# Designing a minibinder for Rickettsiales VirB9

The target is the P-type conjugative transfer protein VirB9 from Rickettsiales.

Target sequence: MKYYHKITLCLLALILPNLVSAEELHNPSQQGLKVDSRIKTFVYDESDIYKIVVHKGFQTSIELGSNEEVETISLGAPYAWTITPVGRRIFIKPHEENIHTNMSIITNKRSYQFEVLAKKPSNKIDDRLAYVVRFYYPSNNNNDQ

Starting binder: MSFYTALYNAFAKQMREEQDGYEFPEPSDDVESAFLRLDEDGEPVDEVSVEEFLANPDETVAFVITTDGDQYNIIGTAAELLKAVDQ

Backbone model:
């Protein structure tokens, strides 16, 4: 009988039948779950369009994958933006607010499609500001990319 | 290991390998996570249960991870997030 209960530590974390809910690792009784993320990580998929919010006068960094080199950046309303590619990073800064446009980034490895909203910063820190945009690249068992 | 912990570990593994100077703590009681629905601006707003998450593979959600004073926001569809666990 000595092996039946020693797996409770890890298995309890995976399956929580006593708790009736799979979400019990967070406190569901706390009100107003507030997300403060200045780092957004998107799961990469070539068919996806990534929505990002940037703020007038603030720089947002878009970080691409390892050994990625930017070949083309295409942006609607280009006059309203400063775009600076540096290696696998692209720094963008809007000069105007209330802009809604698209952006395409084509690299030696991938293409990226963005929907970009430029907004006015508030008088206080807006916890929806995105200063860093990153990507998680799902493993491809075939290693084709 | 919980479903949330399995997702955290999958993302943390790749991000540790690709992000210089960026450390992810091991899963512990101080690591909290949830799935959140996105509003029209792409910001996380309302919690989504695991059952609802699994039932809607094409819905885009945020997997939010809170660690020692840091918060990470991993955004994708349920199908995309589950690929991260598949090795």
């Amino acid at each position: 009988m000595k092996y039946y209960h020693k797996i409770t530590l890890c298995l309890l974390a995976l399956i929580l039948p006593n708790l009736v809910s799979a979400e019990e690792l967070h406190n569901p009784s706390q009100q107003g779950l507030k997300v403060d993320s200045r780092i957004k990580t998107f799961v990469y998929d070539e068919s996806d369009i990534y929505k990002i919010v940037v703020h007038k006068g603030f720089q947002t960094s878009i970080e691409l994958g390892s050994n990625e080199e930017v070949e083309t950046i295409s942006l609607g309303a280009p006059y309203a933006w400063t775009i600076t590619p540096v290696g696998r990073r692209i720094f963008i800064k809007p000069h105007e607010e209330n802009i809604h446009t698209n952006m395409s980034i084509i690299t030696n490895k991938r293409s990226y499609q963005f929907e970009v909203l430029a907004k006015k910063p508030s008088n206080k820190i807006d916890d929806r500001l995105a200063y860093v945009v990153r990507f998680y690249y799902p493993s491809n068992n075939n290693n084709d990319q | 290991m919980s479903f949330y912990t399995a997702l955290y570990n999958a993302f943390a593994k790749q991000m540790r390998e690709e992000q210089d100077g960026y450390e992810f703590p091991e899963p512990s009681d101080d690591v909290e996570s949830a799935f959140l629905r996105l509003d029209e601006d792409g910001e996380p707003v309302d919690e989504v249960s695991v059952e609802e998450f699994l039932a809607n593979p094409d819905e885009t959600v945020a997997f939010v991870i809170t660690t020692d004073g840091d918060q990470y926001n991993i955004i994708g569809t349920a199908a995309e997030l589950l690929k991260a666990v598949d090795q």

All structures and binding effects described here are computed, not measured.

## The first helix, the loops and the fourth strand

The first round tries Gln14Leu in the binder's first helix, for a predicted loss. Gln14 lies against target Tyr136 and Tyr137 and hydrogen-bonds to the Tyr137 backbone. Leucine's side chain cannot make that bond, a possible cause, though the variant cannot be placed reliably on the target.

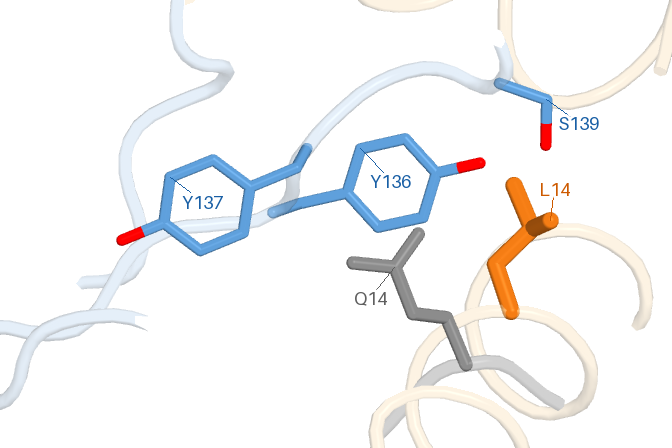
Gln14Leu overlaid on the parent's pose near Tyr136, Tyr137 and Ser139, with the old side chain gray, the new one orange and target residues blue. In every panel, a dashed line is a polar contact in that particular model; the description keeps to bonds found in a majority of the models.

Glu43Tyr in a loop and Gln71Val in the fourth strand together give a large predicted loss. They give up Glu43's salt bridge to target Lys40 and the glutamine that touches target Val35 and bonds to the Asp36 backbone. The variant's pose is uncertain, and either replacement could be responsible.

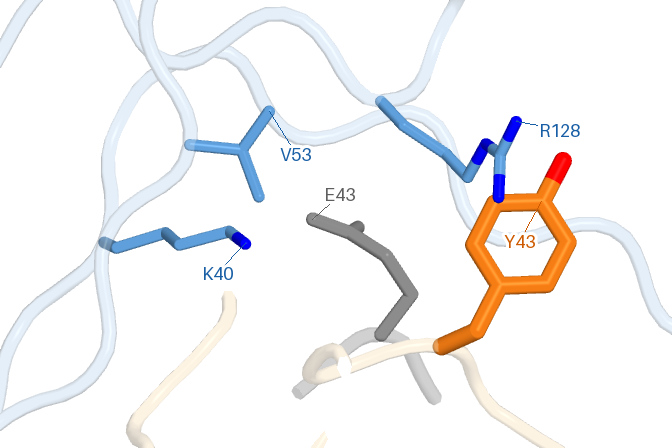
Glu43Tyr overlaid on the parent's pose near target Lys40, Val53 and Arg128.

Gln19Tyr, in the loop after the first helix, brings a large predicted gain and becomes the parent. Glutamine engages only target Arg134. Tyrosine rests against Arg134, Arg88 and Glu63 and hydrogen-bonds to the backbone of Glu63 and Phe135, so a broad ring with a polar tip seems to suit this site. As the pose shifts, binder Glu18 also bonds to target Ser66.

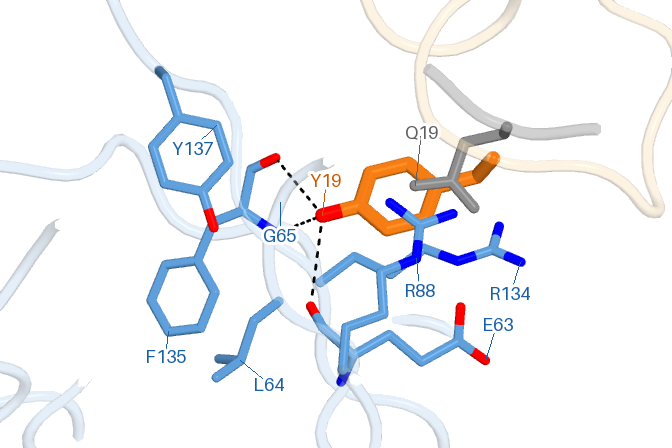
Gln19Tyr among target residues including Glu63, Arg88, Arg134 and Phe135.

A predicted loss follows Gln14His, and the parent stands. Histidine keeps glutamine's contacts with target Tyr136 and Tyr137, including the hydrogen bond. The binder moves and its Gly42 loses a backbone bond to target Lys40, but other contacts form, leaving no clear explanation.

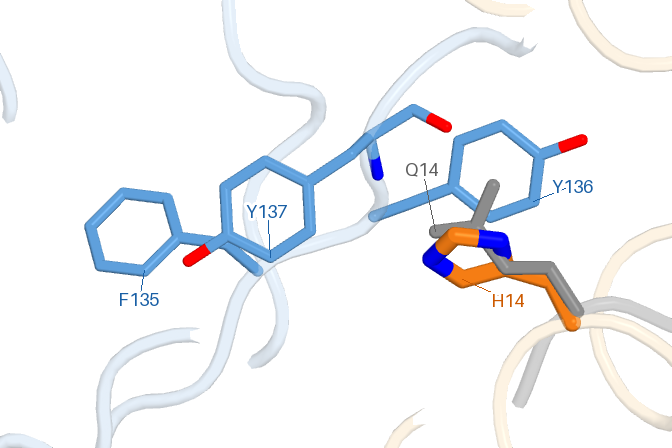
Gln14His beside target Phe135, Tyr136 and Tyr137.

## The third helix

Glu80Gln with Ala84Ile yields a predicted gain, and both are carried forward. Glu80 sits close to the like charges of target Asp45 and Asp48, whereas glutamine hydrogen-bonds to Asp48 while still touching Val43. Isoleucine offers target Tyr136 more nonpolar surface than alanine does. Either change could help.

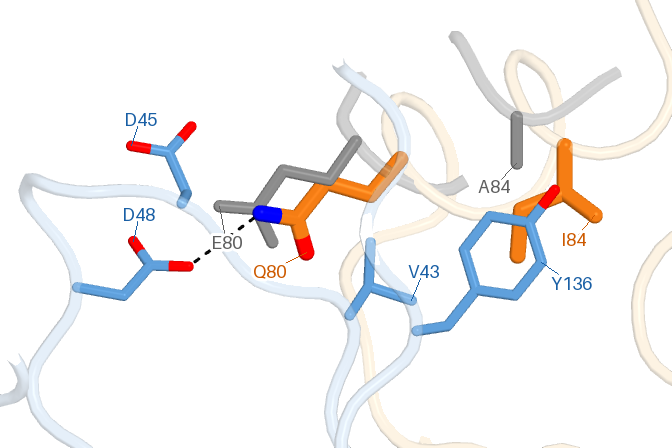
Glu80Gln and Ala84Ile with target Val43, Asp45, Asp48 and Tyr136.

Ile84Val leaves predicted binding essentially unchanged, so isoleucine stays. Both side chains meet target Tyr136, suggesting that isoleucine's extra carbon adds little.

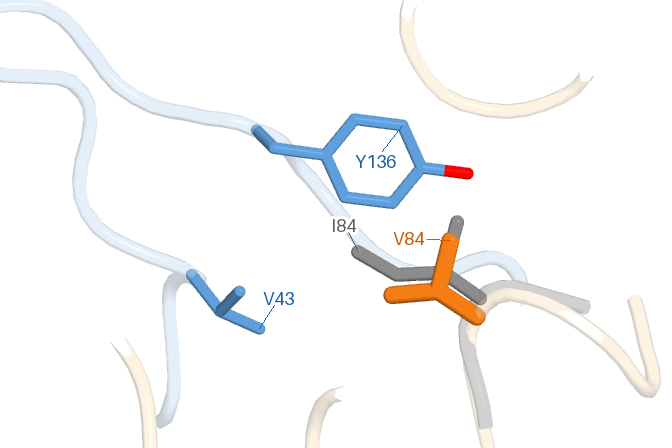
Ile84Val near target Val43 and Tyr136, with the parent overlaid on the new pose.

## The loops and the second strand

The next round pairs Asp41Gln in a loop with Ser49Thr and is predicted to be neutral, so neither is kept. Glutamine trades aspartate's salt bridge to target Lys119 for a hydrogen bond and a contact with Leu117, perhaps an even exchange. Ser49 only grazes target His26, and threonine finds no lasting partner.

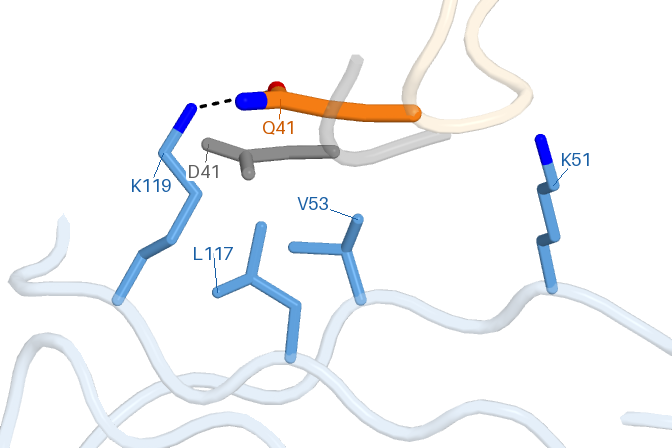
Asp41Gln with target Lys51, Val53, Leu117 and Lys119.

Asp20Ala, in the loop after the first helix, also makes no appreciable predicted difference and is set aside. Aspartate merely brushes target Arg88, so alanine's lack of contact probably costs little.

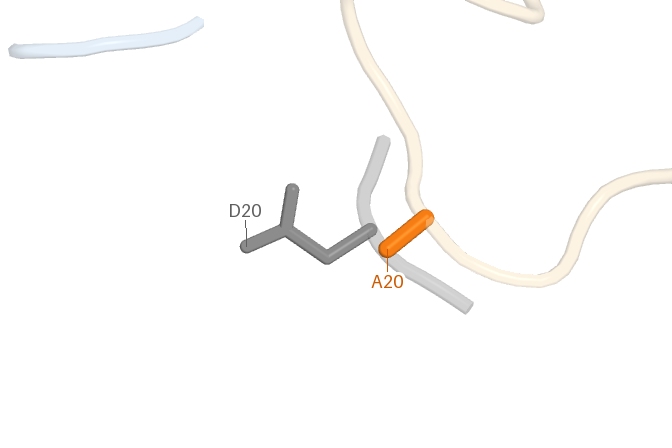
Asp20Ala, with no target residue close enough to draw.

## The helices and strands

Gln14His returns alongside Ile74Leu in the fourth strand, producing a predicted gain and a new parent. Histidine again preserves the contacts with target Tyr136 and Tyr137. Ile74 has only marginal contact with target Thr41 and Val43, while leucine settles against both and reaches Tyr136. Leucine's shape is the likelier cause, given histidine's earlier loss, but that test used a different parent.

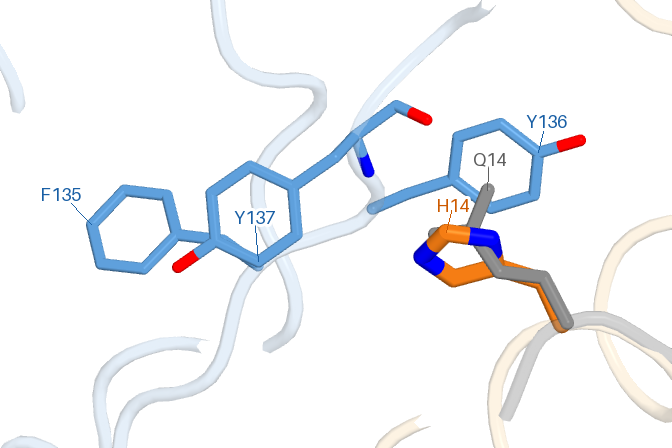
Gln14His near target Phe135, Tyr136 and Tyr137, with the parent overlaid on the new pose.

Combining Glu43Pro with Ile84Trp causes a large predicted loss. No dependable pose emerges, so the reasons are tentative. Proline cannot keep the salt bridge to target Lys40 and constrains the loop, while tryptophan may be too bulky for isoleucine's place against target Tyr136.

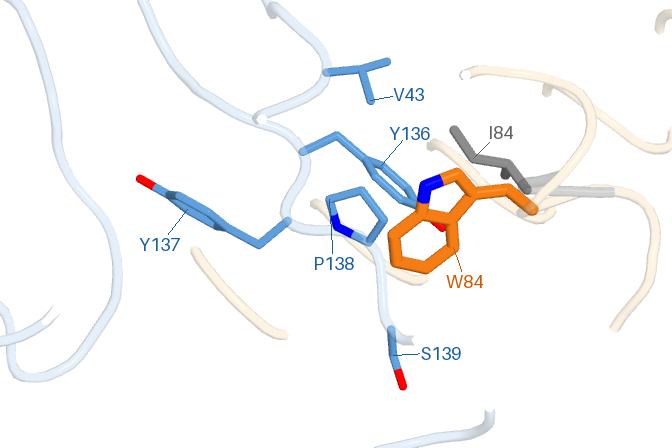
Ile84Trp overlaid on the parent's pose near target Val43, Tyr136 and Tyr137.

Ala10Asp in the first helix and Ser33Gly in the first strand amount to a predicted loss. Aspartate turns alanine's faint contact with target Tyr136 into a hydrogen bond, and glycine skims target Leu25 where serine has no partner. Binder Glu18, however, loses its backbone bond to target Ser66. The cost of shielding a charge from water, or of loosening a strand, might also outweigh the new bond.

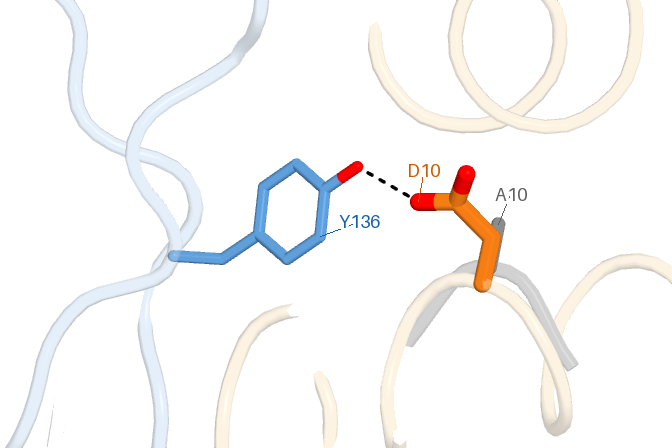
Ala10Asp beside target Tyr136.

With Tyr22Glu in a loop and Gln71Glu in the fourth strand, predicted binding holds level and the parent stays. Glu22 replaces tyrosine's hydrogen bond to target Arg134 with a salt bridge. Glu71 leaves target Val35 and Asp36, forming a salt bridge to Arg38 and backbone bonds to Ser37 and Ile39. Binder Glu18 meanwhile loses contacts at target Gly65 and Ser66, which may offset these additions.

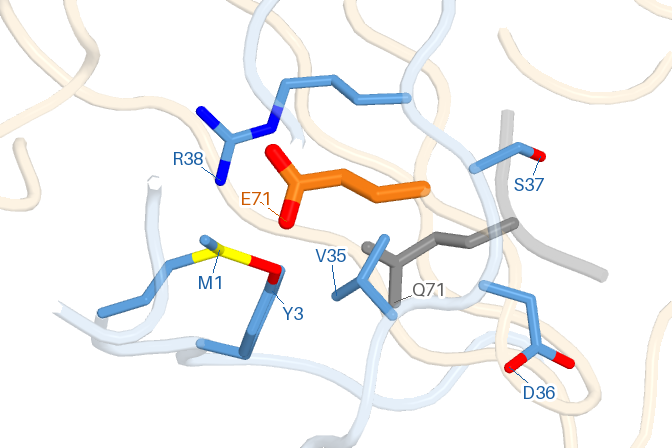
Gln71Glu with target residues including Val35, Asp36, Ser37 and Arg38.

## The loop after the first helix, and its neighbors

Tyr4Asn, in the first helix, and Tyr22Lys give neither a predicted gain nor a loss, and are not retained. The tyrosines touch target Glu23 and Arg134 respectively, while their replacements have no stable contact. The binder's own Glu23 picks up a salt bridge to target Arg134, possibly compensating.

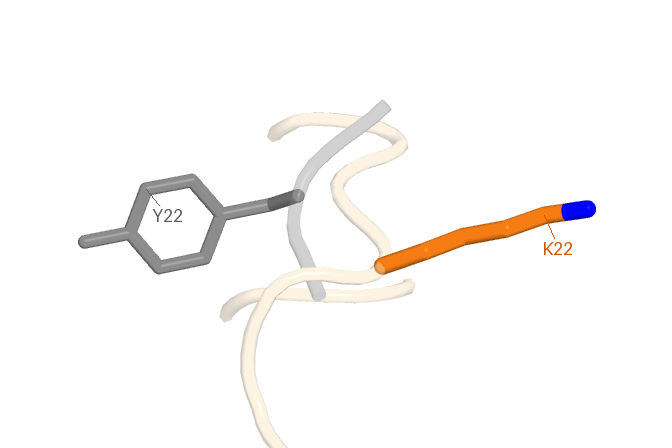
Tyr22Lys with the parent overlaid on the new pose and no target residue close enough to draw.

A large predicted loss comes with Tyr19Leu and, in the fourth strand, Ile75Leu. Leu75 retains isoleucine's contacts with target Lys40 and Phe42 and its backbone bonds to Thr41 and Val43. Leu19 keeps only target Arg134, losing tyrosine's hydrogen bonds and its contacts with Glu63 and Arg88. That makes position 19 the probable cause, although the two are not tested apart.

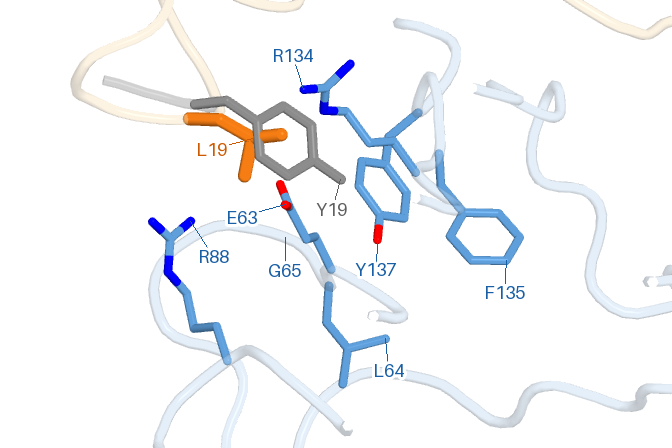
Tyr19Leu among target residues including Glu63, Arg88, Arg134 and Phe135.

Asp20Ala is tried again, now with Leu74Phe, and the predicted loss is large. Alanine gives up only the faint contact with target Arg88 and was neutral in an earlier parent, so suspicion falls on phenylalanine. It touches target Thr41 but loses leucine's contacts with Val43 and Tyr136, suggesting that a rigid ring fits poorly.

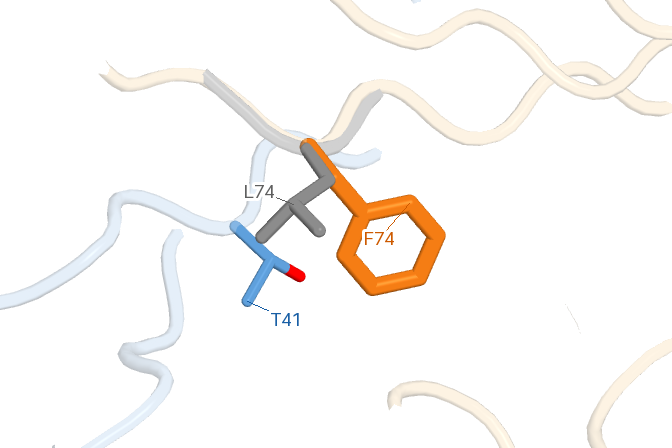
Leu74Phe beside target Thr41, with the parent overlaid on the new pose.

## The first helix and the sheet

Ala10Gln has no real predicted effect and is not adopted. The pose shifts, but the longer side chain, like alanine, hardly reaches target Tyr136.

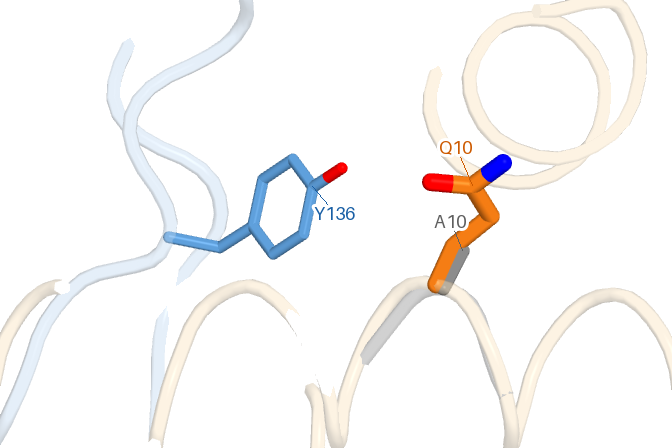
Ala10Gln beside target Tyr136, with the parent overlaid on the new pose.

Ser33Glu in the first strand with Asn73Gln in the fourth delivers a predicted gain, and both are kept. Neither residue at 33 holds a target contact. Gln73 drops asparagine's hydrogen bond to target Ser37, keeps the backbone bonds to Ile39 and Thr41, and lies against Lys40. In the shifted pose, binder Glu43 adds a salt bridge to target Arg38, and binder His14 switches its bond from the Tyr137 backbone to that of Phe135. The benefit may come from this resettling and cannot be assigned to either replacement.

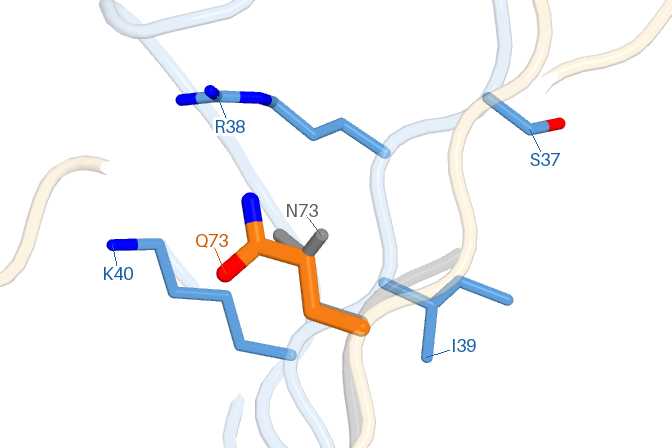
Asn73Gln with target Ser37, Arg38, Ile39 and Lys40.

## What the target asks of a binder

The best design carries Gln14His, Gln19Tyr, Ser33Glu, Asn73Gln, Ile74Leu, Glu80Gln and Ala84Ile. It shows a large predicted gain over the start, with a confidently modelled interface.

Final binder: MSFYTALYNAFAKHMREEYDGYEFPEPSDDVEEAFLRLDEDGEPVDEVSVEEFLANPDETVAFVITTDGDQYQLIGTAAQLLKIVDQ

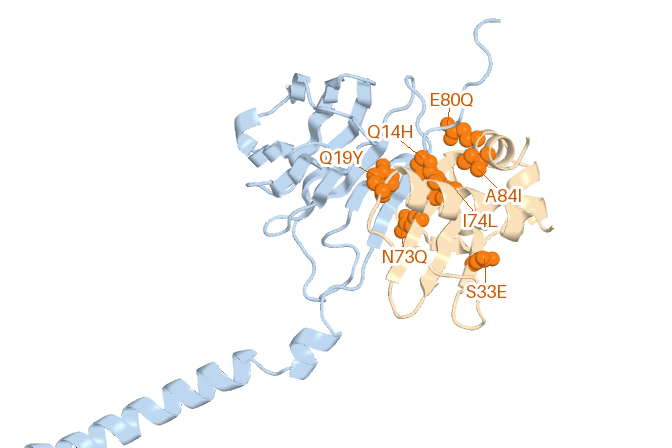
The final complex, with the target pale blue, the binder pale orange and side chains that differ from the start as orange spheres.

The predictions favor a binder strand, here residues 71 to 75, whose backbone pairs with the target from Ser37 to Val43. The clearest side-chain preference is tyrosine at binder position 19, among target Glu63, Arg88 and Arg134, where it can bond to the backbone.

Around target Tyr136, they favor moderate aliphatic residues, leucine at binder position 74 and isoleucine or valine at 84, with a hydrogen-bonding glutamine or histidine at 14. Less certainly, since the evidence comes from paired replacements, they favor glutamate at 43 facing target Arg38 and Lys40, glutamine at 73, and neutral glutamine at 80 beside target Asp45 and Asp48.

The predictions argue against leucine at binder position 14 and, with the same caveat about pairs, against leucine at 19, large aromatics at 74 or 84, and removing the acid at 43. Positions 4, 20, 22, 41 and 49 appear more forgiving, and an added hydrogen bond or salt bridge does not by itself ensure a predicted gain.